Side-chain changes in a minibinder against an Acinetobacter DUF596 protein

The starting design is a 76-residue minibinder that lays two strands and two helices against a DUF596 domain-containing protein from Acinetobacter.

Target sequence: MEIKQLTPAEITRNDYGFWTHPVLDEYLNQVLGDREFMTNSEHLHMMNYFNINLRQTQMEWDCSEELSDKYWGDGDIDAVAEWQPTQPQGDGWFLVSINDTDDGPIAWWAKEKVA

Starting binder: ESYNQRRFKLLEELKEAVKKIIKENGVEALDIIFFDGGLRVLYIISDKNPEEIAKKVDKLVKKAIKKYKEKLEKLQ

Predicted starting complex, target first:
């Protein structure tokens, strides 16, 4: 495993409006191989490896009523591309993922731990 | 029904299928993430889940993703 740092990167959303940080994507590919799951212990190991805390922003609670209607009401995936996730309070948060979940789209934010 | 609405529907079908597979097999999942519009799935599971059940669920989830990809290709 030779993935050293997770730092802010250019956000390049795909046709769905989703995005995964390339360093995170590479880590997951190497660690998981063919698996679709990660144990909670493996997830904690990843956060320690990158020396980060993670926080999330949920589109359902973060976005405008208009975008919510477009996504959940009309079933229009373009609403994700229009969503600008709100950064968590505090300095040092940077995006590492904008992807969907069973509870709707979320943005994951990382912050480097201070020793 | 627009192309975007069809893609949304297929993705929602995948989400429901994966959620049901995990729940019905007794796996406690802490989070389920559908990367790249569902082309990859990552689910984070409790350390308490029996290994054989986690492996069984993983095989079923892979089949659901494969079916979703096949349906998605037919839209294009």
């Amino acid at each position: 495993m030779e993935i050293k740092q997770l730092t802010p990167a250019e956000i390049t959303r795909n046709d769905y409006g989703f995005w995964t940080h390339p360093v995170l994507d590479e880590y997951l590919n190497q660690v998981l191989g063919d698996r679709e799951f990660m144990t909670n212990s493996e997830h904690l190991h990843m956060m320690n490896y990158f020396n980060i805390n993670l926080r999330q922003t949920q589109m359902e609670w973060d976005c405008s009523e208009e975008l919510s209607d477009k996504y959940w009401g009309d079933g229009d995936i373009d609403a994700v591309a229009e969503w600008q996730p709100t950064q968590p309070q505090g300095d040092g948060w940077f995006l590492v993922s904008i992807n969907d979940t069973d509870d709707g789209p979320i943005a994951w934010w990382a912050k480097e731990k201070v020793a | 029904e627009s192309y975007n609405q069809r893609r949304f529907k297929l993705l929602e079908e995948l989400k429901e299928a994966v959620k049901k597979i995990i729940k019905e097999n007794g796996v406690e999942a802490l989070d389920i993430i559908f990367f790249d519009g569902g082309l990859r799935v990552l689910y984070i599971i409790s350390d308490k889940n029996p290994e054989e059940i986690a492996k069984k669920v993983d095989k079923l989830v892979k089949k659901a993703i494969k079916k979703y990809k096949e349906k998605l290709e037919k839209l294009q």

The binder's second strand pairs with the target backbone from E36 to N40, and its second helix covers target E36 and F37. Its first strand meets target D100, while its first helix reaches target Y71 and I77.

All structures and shifts in binding come from computation, and none was checked by experiment. Each trial modifies the current lead, initially the starting design. Residues belong to the binder unless marked as the target's.

1. D31, on the first strand, only grazes target Q56 and W108. What does D31R do? Predicted affinity holds steady, and the change is not kept. The arginine hydrogen-bonds to target Q56, but a bond at the rim probably gains little over bonding to water.

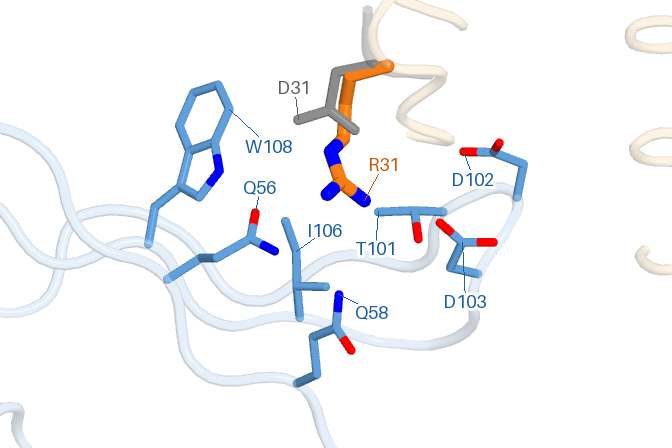
D31R near target Q56 and W108, with the old side chain gray, the new one orange and target residues blue. These views use one predicted model apiece and draw its polar contacts as dashes; some don't hold up in repeat predictions, and the text doesn't count them.

2. A54, on the second helix, rests against target F37. How does A54K fare? The calculation has no real preference, so alanine stays. Lysine still touches the ring, presumably through its hydrocarbon stem, but its charge finds no target partner.

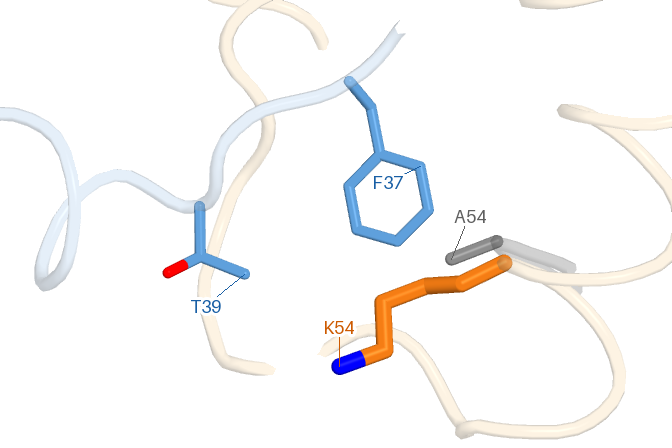
A54K beside target F37 and T39.

3. I32 skims target D100 to D102, while D58 hydrogen-bonds to the target's E36 backbone and touches its F37. What follows from I32Q with D58N? Expected binding is about the same, and neither is adopted. Q32 remains peripheral. N58 keeps both contacts and adds target R35, suggesting that a similarly shaped amide can stand in here.

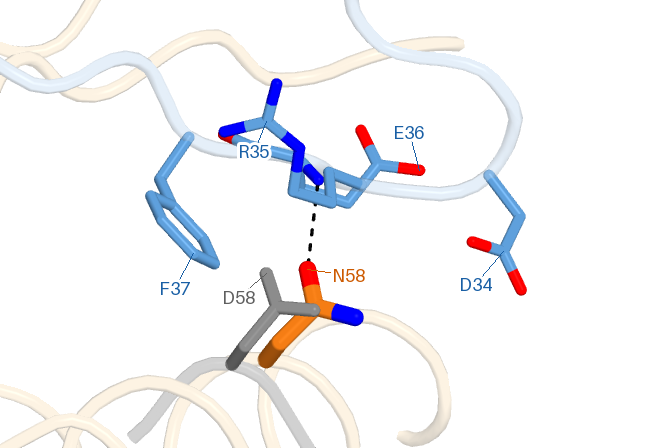
D58N beside target R35, E36 and F37.

4. L30 lies against target N40. Does L30F make a difference? Predicted affinity hardly moves, and leucine remains. Phenylalanine meets the same residue, whose small polar side chain probably offers a ring little extra surface.

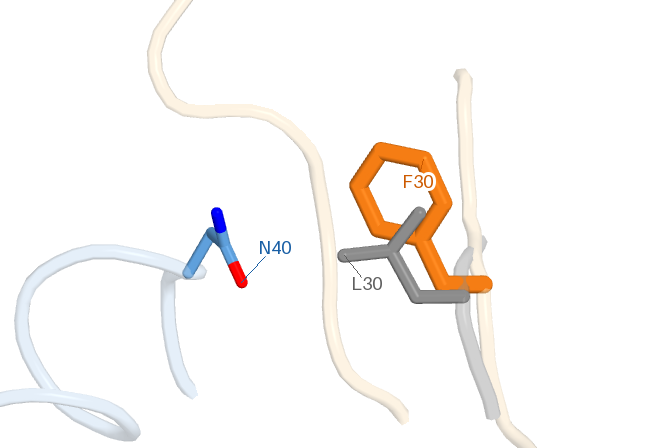
L30F beside target N40.

5. N4 hydrogen-bonds to target D76 and D78 and touches target I77; I45, on the paired strand, contacts target F37 and T39. What about N4L with I45E? The pair is disfavored by the calculation and dropped. L4 touches target D78 but loses both hydrogen bonds. E45 retains its contacts yet puts charge beside an aromatic ring. Either could be responsible.

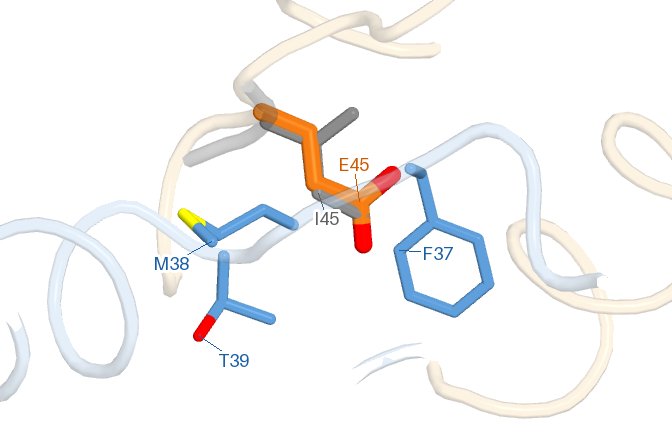
I45E beside target F37, M38 and T39.

6. D58 sits against the target's E36 backbone and F37 ring. What happens with D58R? Predicted affinity falls, so aspartate stays. Arginine forms a salt bridge with target D34 but gives up both original contacts, suggesting that it is too long for this spot.

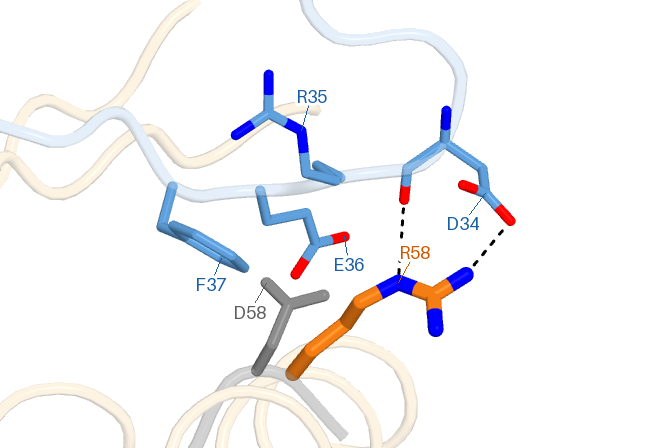
D58R near target D34, E36 and F37.

7. L11 touches target D100, and the loop residue D47 hydrogen-bonds to target S41. How do L11K and D47N compare with the current lead? They come out level in the calculation and are set aside. K11 gains a salt bridge to target D100 and a hydrogen bond to target Y71, while N47 loses any lasting contact. A gain may be cancelling a loss.

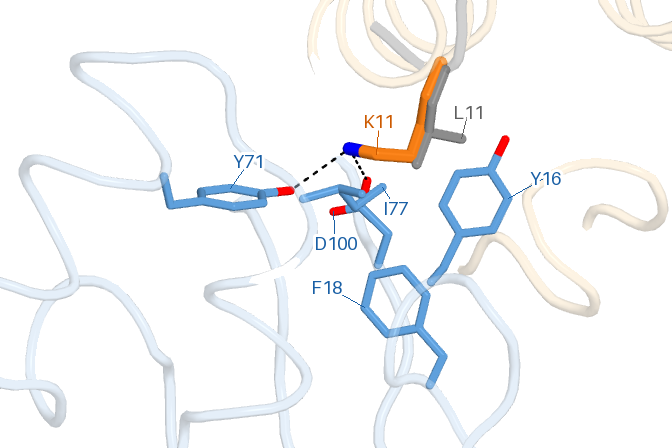
L11K among target Y71, I77 and D100.

8. D47 holds target S41, and D58 holds target E36 and F37. What if D47N and D58N come together? This design is expected to be a weaker binder and is discarded. N47 again disengages; N58 keeps its hydrogen bond but leaves target F37. Each appeared earlier in a neutral pair, so small costs may add up, or K11 may have masked the loss at position 47.

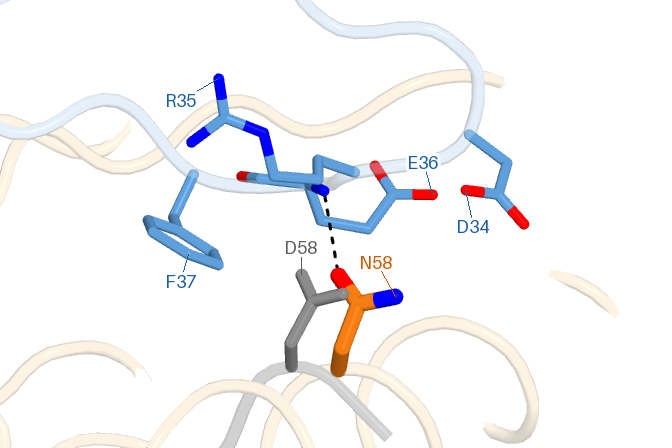
D58N alongside target D34 through F37.

9. I65, on the second helix, leans on target E36. What comes of I65K? Computed binding is essentially unchanged, and isoleucine stays. Lysine adds a salt bridge to target E36, but R40 loses its bridge to target D25, possibly offsetting it.

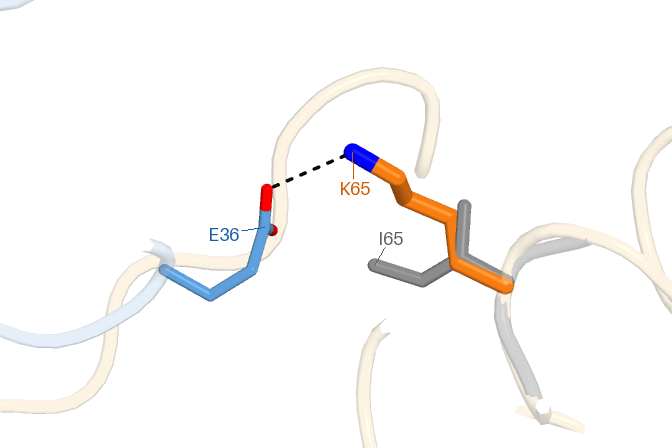
I65K beside target E36.

10. I45 pairs with target M38 and N40 through its backbone and also touches target F37 and T39. What does I45G do? Predicted affinity falls, and the change is rejected. The backbone bonds survive, but the other contacts vanish. Lost nonpolar burial is the likely cost, perhaps compounded by glycine's flexibility in a strand.

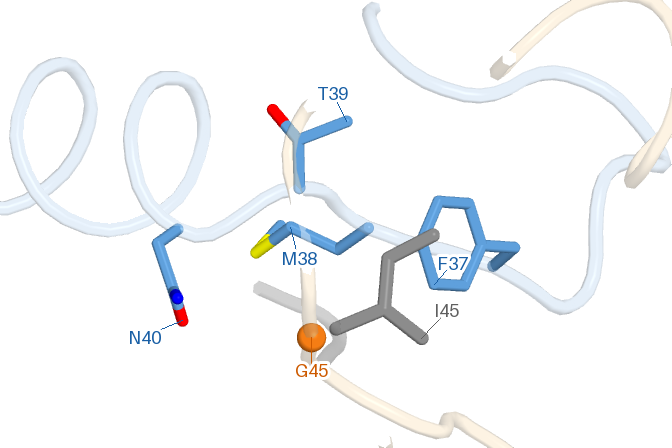
I45G opposite target F37 through N40.

11. L30 contacts target N40. How does L30I fare? The calculation rates it about equal, leaving the current lead in place. Isoleucine makes the same contact, so this position seems to accept several hydrophobic shapes.

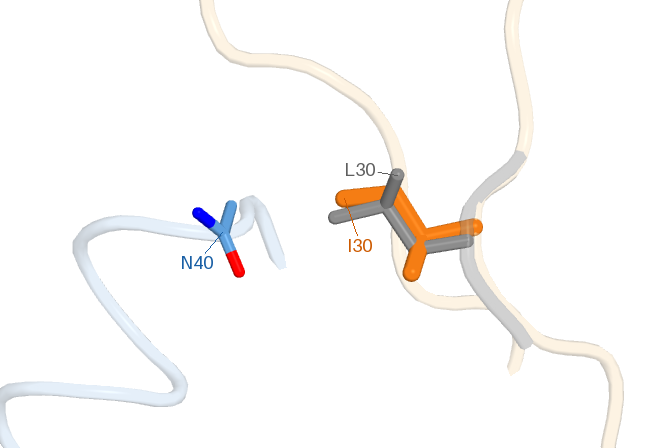
L30I beside target N40.

12. D31 lies at the fringe of target Q56 and W108. Does D31E matter? Expected affinity is much the same, and aspartate remains. Glutamate scarcely reaches those residues either; with either charge tolerated, the position probably contributes little.

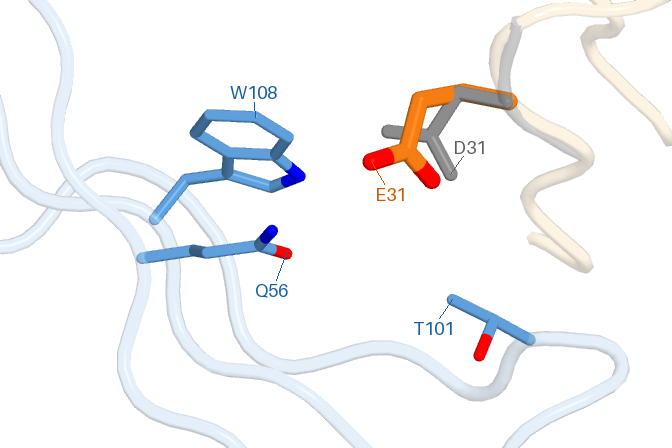
D31E near target Q56, T101 and W108.

13. R40 forms a salt bridge with target D25 and a hydrogen bond with target N29, while D58 engages target E36 and F37. What follows from R40K with D58T? The calculation disfavors the pair, and neither is kept. K40 preserves both interactions. T58 touches target R35 and E36 but loses the backbone hydrogen bond and the ring contact, making it the likelier, though unproven, cause.

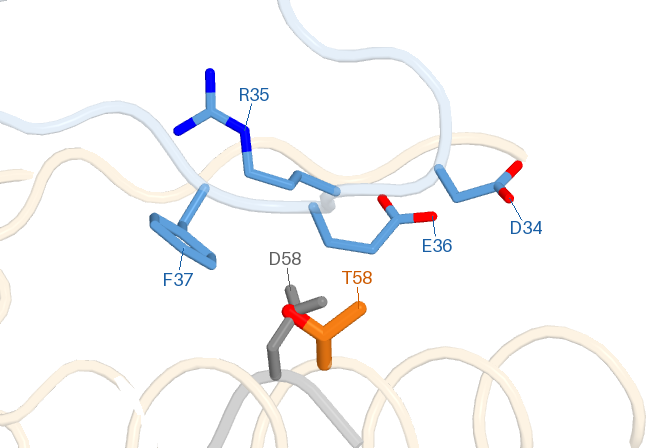
D58T beside target R35, E36 and F37.

14. I44 touches target H43, and D58 bonds to the target's E36 backbone. What about I44L with D58F? Predicted affinity falls sharply, and both are dropped. L44 adds contact with target M38. F58 spreads over target D34 to E36 without the hydrogen bond or target F37 contact. A bulky ring probably suits this polar stretch poorly, although its effect is not isolated.

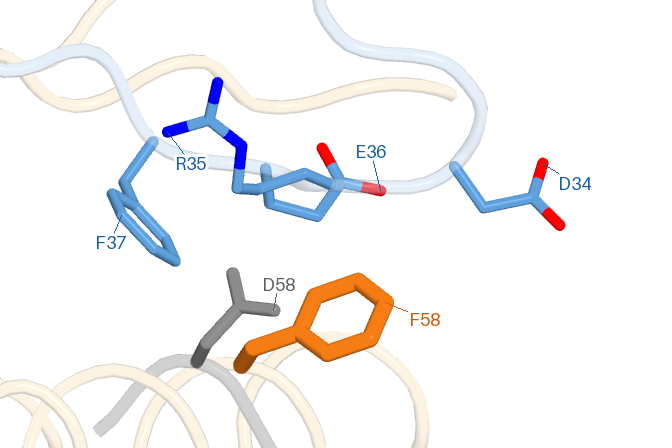
D58F against target D34, R35 and E36.

15. I45 and A54 both touch target F37, from the strand and helix respectively. What happens with I45V and A54L? The pair is favored by the calculation and becomes the current lead. V45 keeps the backbone pairing and target T39 contact, while L54 meets the ring. Leucine may cover it more fully as valine makes room, but neither change can be credited alone.

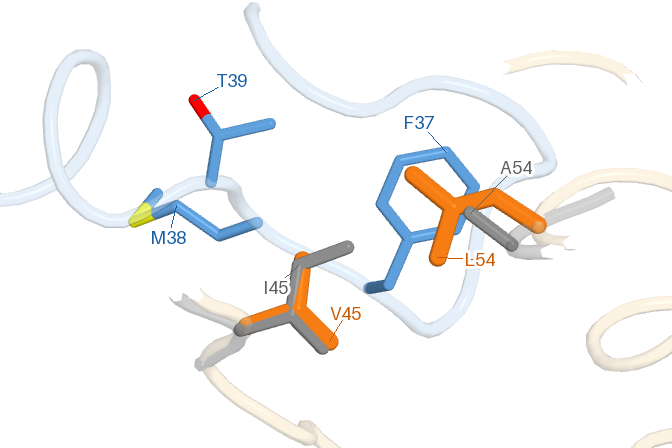
I45V and A54L around target F37 and T39.

16. F8 rests on target Y71 and G75; F34 lies against target D100 and T101, pairing backbones with the former. How do F8T and F34R fare? The result is expected to be a weaker binder, so both phenylalanines stay. T8 bonds to the target backbone at G75 and I77 but leaves target Y71. R34 shifts to target T20 and N99, losing the pairing. The new polar bonds probably fail to replace what one or both rings provided.

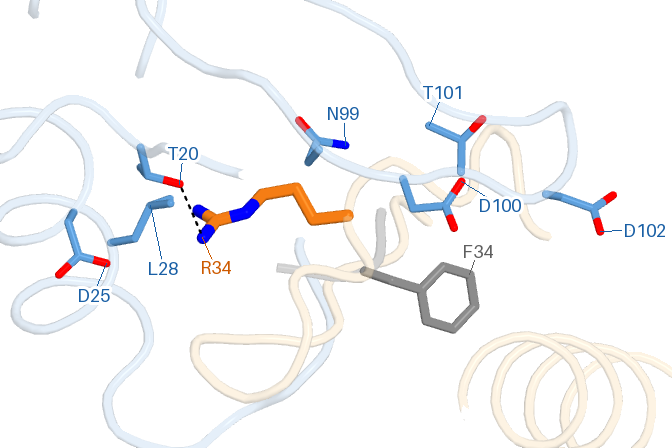
F34R near target T20, N99 and D100.

17. F35, on the first strand, contacts target T20, L28 and N99. What does F35R do? Predicted affinity rises, and the change is carried forward. The arginine still touches target L28, and adds a salt bridge to target D25 and a hydrogen bond to target N29. Its nonpolar stem and charged tip seem to match this mixed surface. R40 now forms its salt bridge with target E36, which may also contribute.

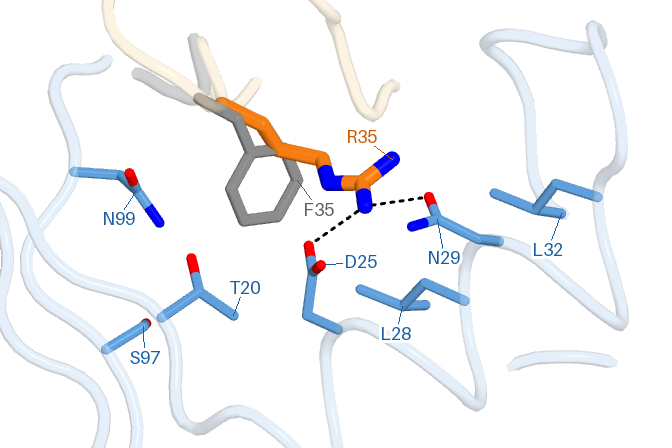
F35R among target D25, L28 and N29.

The best design overall carries F35R, I45V and A54L. The calculation favors it strongly over the start and models its interface with confidence.

Final binder: ESYNQRRFKLLEELKEAVKKIIKENGVEALDIIFRDGGLRVLYIVSDKNPEEILKKVDKLVKKAIKKYKEKLEKLQ

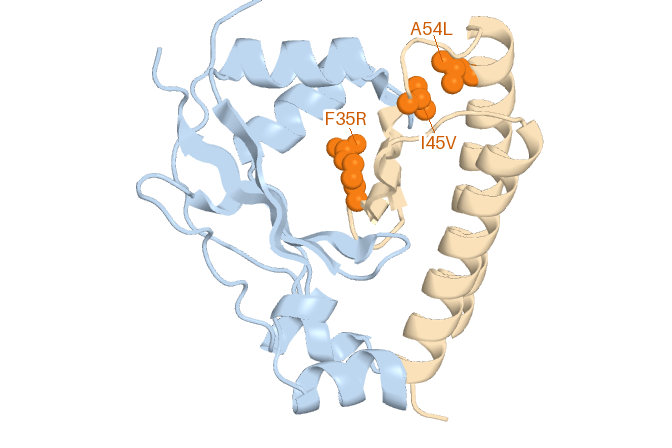
The final complex, with the target pale blue, the binder pale orange and the changed side chains as orange spheres.

Against this target, the predictions favor a binder whose positions 43 and 45 pair with the target's E36 to N40 backbone, with hydrophobic side chains around target F37; valine at 45 with leucine at 54 is the best combination tried. They favor arginine at 35, facing target D25 and N29, and a short hydrogen-bonding residue such as aspartate at 58. Evidence from paired changes also supports keeping aspartate at 47 for target S41, asparagine at 4, and aromatic rings at 8 and 34.

The changes tried at 30, 31 and 65 make little computed difference, and an added salt bridge is no guarantee of a predicted gain. The predictions argue against glycine at 45 and arginine at 58 and, less directly, against glutamate at 45 and threonine or phenylalanine at 58.